Designing a minibinder against an Escherichia coli aminotransferase domain

The surface this binder covers is made of a strand, the proline-containing loops beside it, and two flanking helices, with hydrophobic side chains set among charged ones. It belongs to an Escherichia coli protein with a class I/II aminotransferase large domain. Every structure here is predicted, and every statement about binding is inferred from those structures, with nothing measured.

The target sequence: MLREQIARLMLDSGSVVTADDIIITSGCHNSMSLALMAVCKPGDIVAVESPCYYGSMQMLRGMGVKVIEIPTDPETGISVEALELALEQWPIKGIILVPNCNNPLGFIMPDARKRAVLSLAQRHDIVIFEDDVYGELATEYPRPRTIHSWDIDGRVLLCGSFSSSKVLHLACAWAGSHRGAITINCCI

The starting 68-residue binder: MRVLELMREFRRRFPGYRVEYRDNIVTVYDASGKAVMIHGLAFADDNDPEDRAGVLRMFEYVLEKRRQ

This is the structural model for those sequences.
Amino acid sequence: MLREQIARLMLDSGSVVTADDIIITSGCHNSMSLALMAVCKPGDIVAVESPCYYGSMQMLRGMGVKVIEIPTDPETGISVEALELALEQWPIKGIILVPNCNNPLGFIMPDARKRAVLSLAQRHDIVIFEDDVYGELATEYPRPRTIHSWDIDGRVLLCGSFSSSKVLHLACAWAGSHRGAITINCCI
Amino acid sequence: MRVLELMREFRRRFPGYRVEYRDNIVTVYDASGKAVMIHGLAFADDNDPEDRAGVLRMFEYVLEKRRQ
């Protein structure tokens, strides 16, 4: 069915999941909002790339979540060093990342950095909110891997999307966890 | 710490780098002219002194690591 087809498509990004790991949502913002609400409460602190997508800031401010912006290398992504410093200074609950075809900077985060950020999140026991909505825009096959594809302990909540055809824009967001919860949206 | 103070302190500590502020974005360039670090300031609170001090601290930490 649709969840099974999405699970098959996730193999292209290196993720092995089952249909039960996938939650269908009504939109990309809906998927990210649900993921943030499942993990965060007012007064919690979330790290973001700087600059980041304006919509992410609106979601966080609307939830009363405090934001720490982390400096970014415009070619390779979030500074792992700056993120580590921030994790040592503040009780950060999670990190929002757009590692593949970044909005707004356009980079594709190198695999080594994806794995370094995941390792850092494991050591500090924080959640990664991975936005992969633009990951299919890469021109190479196979597409760039998600951070989720290396996640073995369910800390990456992945929001993805896919298009089923021509003029239809299916926006599917999904998130992986130990509970097998993945959020996918479909816009037909 | 205001953006002007941040820029002045940065230039004092890291004269080998060029820093530019435009449209609420701070961009750091190395000696070859390559952009090596950026930070958006559109959402920074000038009334929170730790916002600007935190940004400068992160810049310093990143650039010290790059010197290795």

The binder lays its third strand along the target's Pro71 to Pro74 loop and rests its second helix near the target's Glu81 and Leu85. All mutations are in the binder, and each variant is compared with the template, the best design so far.

The first variant changes phenylalanine 59 to isoleucine, in the second helix, where the ring lies against the target's Pro71. Predicted binding is stronger, and this becomes the template. Ile59 only grazes the proline, but binder residues Ile25, Ala42 and Phe43 reach the target's Pro51, Arg61 and Val67 respectively, while some other packing is lost. The smaller side chain may let the binder settle differently.

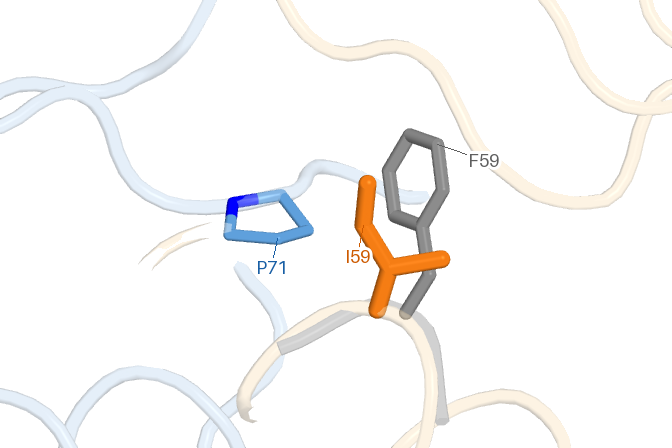
Phenylalanine 59 to isoleucine near Pro71, with the old side chain gray, the new one orange and target residues blue. Only one of the repeated predictions is pictured each time, with dashes for its possible hydrogen bonds; some don't hold up in repeat predictions, and the text doesn't count them.

Next come lysine 34 to asparagine, leucine 41 to arginine and aspartate 51 to tyrosine. Lys34 and Asp51 form salt bridges with the target's Glu75 and Lys66, and Leu41 brushes its Glu69. Predicted affinity decreases sharply, and the model cannot place the binder reliably. Losing the charge pairs is a plausible cause, though no mutation is isolated.

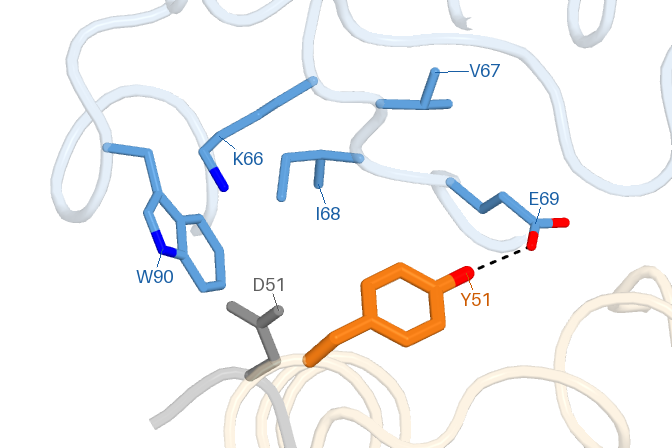
Aspartate 51 to tyrosine, with the target's Lys66 to Glu69 and Trp90.

Isoleucine 38 to threonine alters a third-strand residue that packs against the target's Pro51, Pro74 and Leu105 and pairs backbone to backbone with its Thr72. The variant is predicted to bind more weakly and is set aside. Its position on the target is uncertain; perhaps this template cannot spare the hydrophobic contact.

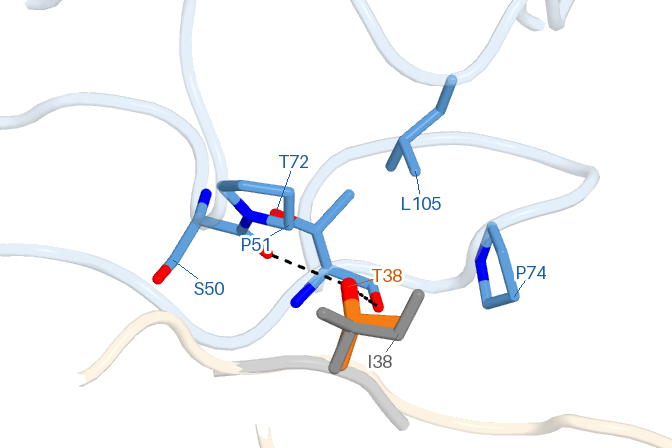
Isoleucine 38 to threonine among the target's Ser50, Pro51, Thr72, Pro74 and Leu105.

Asparagine 47 to leucine changes a loop residue with no consistent target contact. Predicted affinity increases, and the leucine is kept. It lies against the target's Lys66 and Ile68, probably covering nonpolar surface that suits it better than an amide.

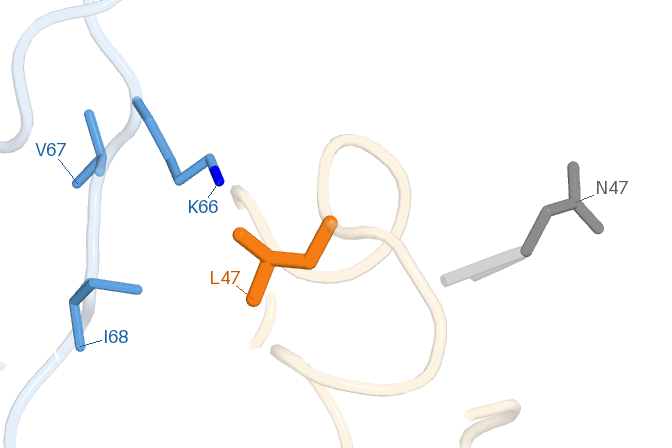
Asparagine 47 to leucine by the target's Lys66, Val67 and Ile68, with the old binder superimposed on the new pose.

Arginine 66 to methionine replaces the second helix's salt-bridge partner for the target's Asp73. Predicted binding is about the same, so the template stands. Met66 finds no lasting contact, while the binder's His39 gains one with the target's Ile70. The bridge seems dispensable, as solvent-exposed charge pairs often are.

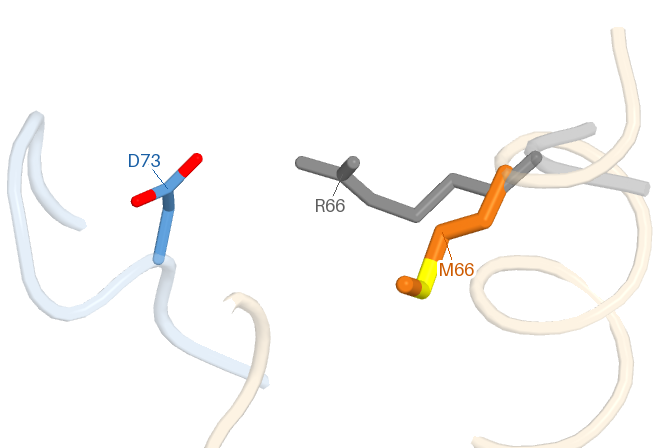
Arginine 66 to methionine beside the target's Asp73.

Isoleucine 38 to threonine returns, now on the template carrying Leu47, with the isoleucine still against the target's Pro51, Pro74 and Leu105. This time the mutation is predicted to be helpful, and it is carried forward. Thr38 keeps the backbone pairing and the Pro74 contact, and adds hydrogen bonds to the target's backbone at Ser50 and Thr72. The binder's Met58 reaches the target's Leu85, while Leu47 and Val62 let go of the target's Lys66 and Pro71. Only Leu47 separates the two attempts, so it may steady the binder enough for the hydroxyl to find its partners.

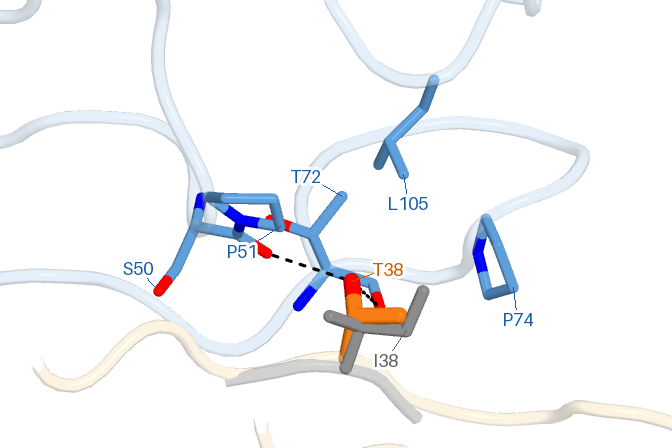
Isoleucine 38 to threonine, with the target's Ser50, Pro51, Thr72, Pro74 and Leu105.

Isoleucine 25 to valine trims a second-strand side chain resting on the target's Pro51. This variant is predicted to bind more tightly and becomes the template. Valine touches the same proline, so the contacts do not explain the gain.

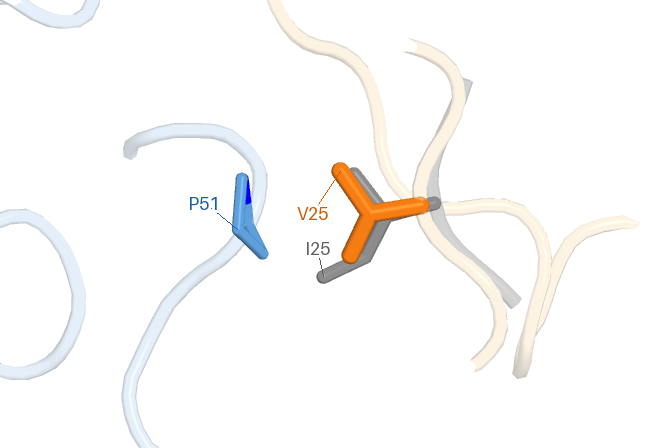
Isoleucine 25 to valine next to the target's Pro51.

Glutamate 50 to aspartate shortens a second-helix residue that skims the target's Gln89. Predicted affinity is essentially unchanged, and glutamate stays. Aspartate keeps the charge and the marginal contact, so there is probably little to gain or lose.

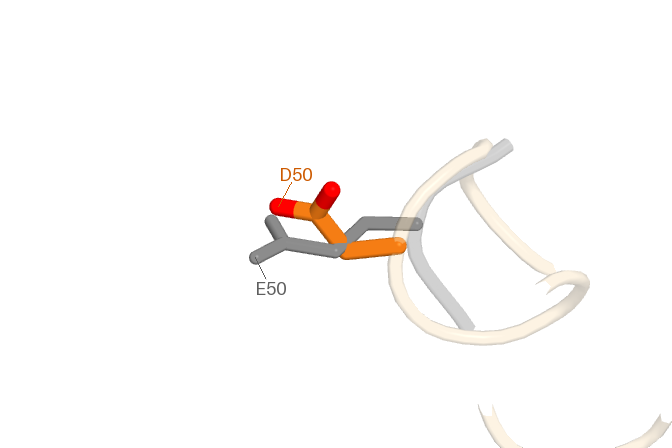
Glutamate 50 to aspartate, with no target residue close enough to draw.

The following variant combines glutamate 5 to arginine, leucine 6 to arginine and phenylalanine 43 to tyrosine. Glu5 and Leu6, in the first helix, make no regular target contact; Phe43, in a loop, lies on the target's Tyr54, Met57 and Arg61. Predicted binding is far weaker, with no dependable placement. The arginines might disturb the binder's own fold, but the three effects cannot be separated.

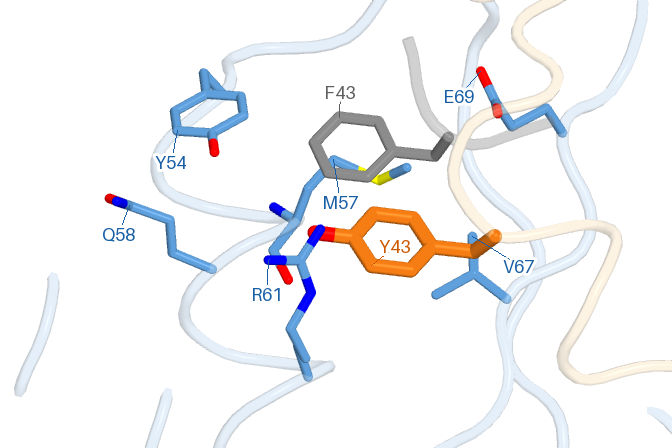
Phenylalanine 43 to tyrosine, with target residues including Tyr54, Met57, Gln58 and Arg61.

Phenylalanine 43 to tyrosine is then joined by alanine 35 to valine and tyrosine 61 to arginine. Phe43 has the same partners, loop residue Ala35 grazes the target's Asp73 and Pro74, and second-helix Tyr61 lies over its Glu81 and Leu85. By the model, this variant is much less likely to bind. No convincing complex emerges to show which change matters.

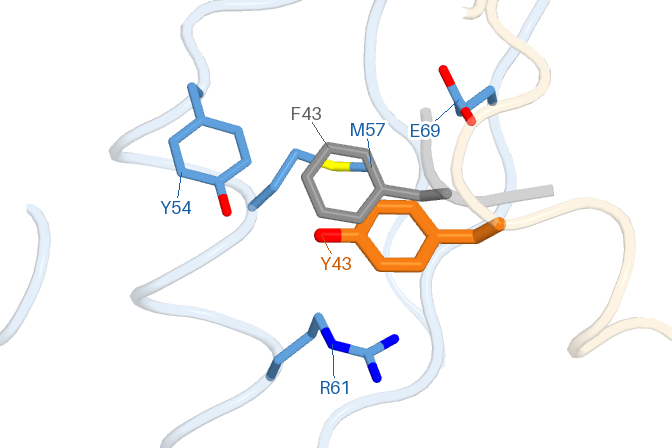
Phenylalanine 43 to tyrosine near the target's Tyr54, Met57, Arg61 and Glu69.

Another variant carries alanine 35 to methionine, phenylalanine 43 to valine and glycine 54 to asparagine. Ala35 and Phe43 sit as just described, and Gly54, in the second helix, lightly touches the target's Gln89 and Trp90. Predicted affinity falls steeply, and the binder's position is again unresolved. Crowding where the small residues were, or losing the aromatic ring, could each contribute.

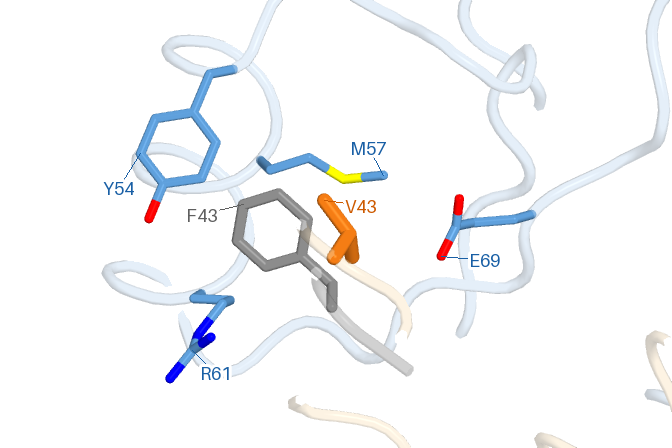
Phenylalanine 43 to valine near the target's Tyr54, Met57, Arg61 and Glu69.

Tyrosine 61 to lysine, on its own, replaces the ring lying over the target's Glu81 and Leu85. The mutation is predicted to be harmless, with no clear gain, and is not kept. Lys61 packs against the same residues, presumably through its aliphatic stem. The binder's Lys34 and Lys65 form salt bridges with the target's Glu75 and Glu81, and its Glu50 backbone hydrogen-bonds to the target's Gln89. Extra polar contacts evidently need not raise predicted affinity.

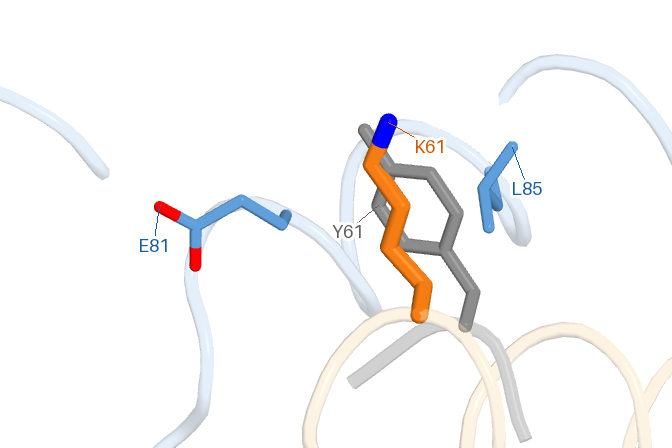
Tyrosine 61 to lysine beside the target's Glu81 and Leu85.

Methionine 37 to isoleucine changes a third-strand residue lying on the target's Pro71. Predicted binding hardly moves, and methionine stays. Ile37 only skims the target's Pro71, Thr72 and Pro74, but the binder's Ile59 now packs against Pro71, which may compensate.

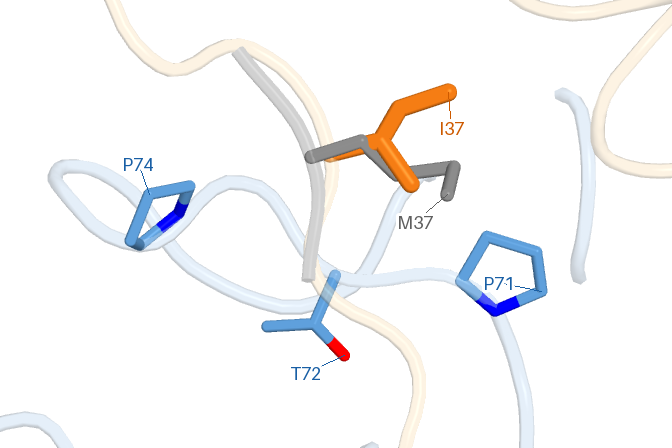
Methionine 37 to isoleucine by the target's Pro71, Thr72 and Pro74.

Valine 36 to alanine, glycine 40 to arginine and glutamate 50 to serine come together. In the third strand, Val36 brushes the target's Thr72 to Pro74 and the Gly40 backbone hydrogen-bonds to its Ser50; Glu50 skims its Gln89. The variant is predicted to bind far more weakly, and its placement is unreliable. An arginine may not fit where glycine approaches so closely, though that is not tested alone.

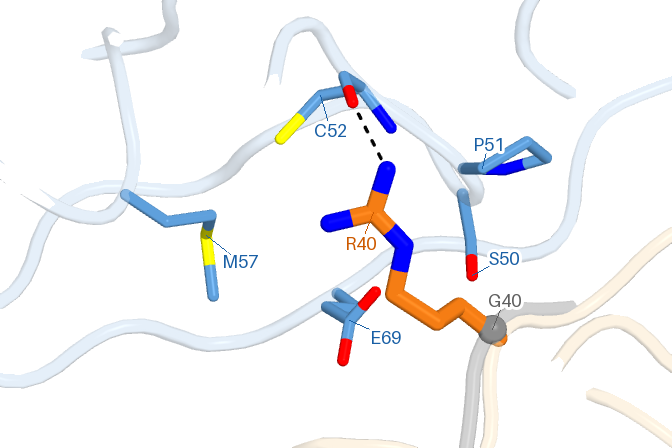
Glycine 40 to arginine, with the target's Ser50, Pro51, Cys52, Met57 and Glu69.

Valine 36 to lysine puts a charge at the position that brushes the target's Thr72 to Pro74. Predicted affinity decreases greatly, and the template is retained. Lys36 makes the same faint contacts, but the binder's Arg66 now sits near the target's Arg113. That repulsion may contribute, as may losing a residue that favors strands.

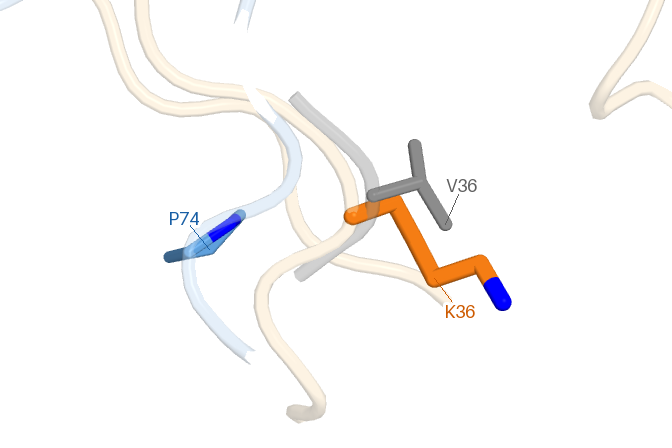
Valine 36 to lysine near the target's Pro74.

Phenylalanine 10 to leucine and alanine 42 to arginine accompany another try of phenylalanine 43 to tyrosine. First-helix Phe10 and loop residue Ala42 have no persistent target contact, while Phe43 lies on the target's Tyr54, Met57 and Arg61. Predicted binding is stronger, and all three are kept. Leu10 and Arg42 make no steady contact either, and Tyr43 holds the target's Met57 and Arg61 but not Tyr54. The contacts do not explain the gain, and no mutation can take sole credit. Tyrosine is at least tolerated here, which suggests that the earlier losses involved its companion mutations.

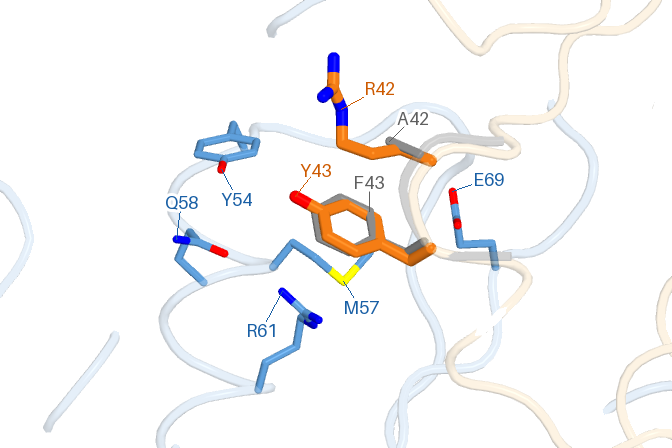
Phenylalanine 43 to tyrosine and alanine 42 to arginine, with the target's Tyr54, Met57, Gln58, Arg61 and Glu69.

That variant is the best overall, with a confidently modelled interface and far stronger predicted binding than the start. It carries Leu10, Val25, Thr38, Arg42, Tyr43, Leu47 and Ile59.

The final sequence: MRVLELMRELRRRFPGYRVEYRDNVVTVYDASGKAVMTHGLRYADDLDPEDRAGVLRMIEYVLEKRRQ

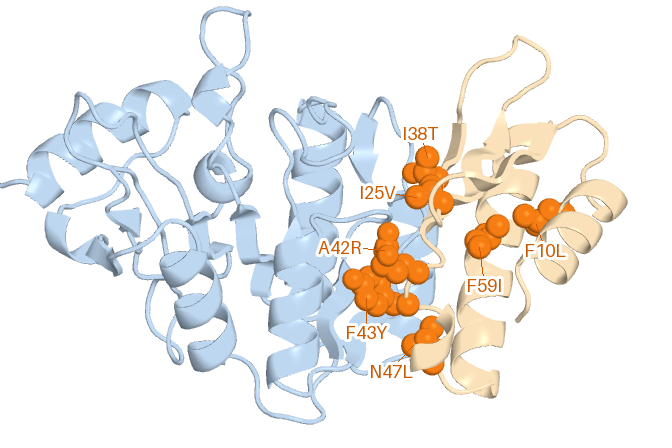
The final complex, target pale blue and binder pale orange, with side chains that differ from the start as orange spheres.

Against this target, the predictions favor a strand that hydrogen-bonds to Ser50, Glu69 and Thr72, supplied by the binder's Thr38, His39 and Gly40, with threonine preferred only once Leu47 is present. They favor modest hydrophobic side chains around the target's Pro51 and Pro71, as at binder positions 25, 37, 59 and 62. The binder's Met58 covers the target's patch from Ile70 and Pro71 to Leu85 and Trp90, and an aromatic residue at binder position 43 covers the target's Met57 and Arg61.

At the edges, the binder's Lys34, Asp46 and Asp51 pair with the target's Glu75, Arg61 and Lys66, though none is tested singly. The binder's Arg66 appears replaceable, and its position 61 accepts tyrosine or lysine. The predictions argue against lysine at binder position 36 and, less certainly because the mutations come in groups, against removing Lys34 and Asp51 together or enlarging Ala35, Gly40 or Gly54.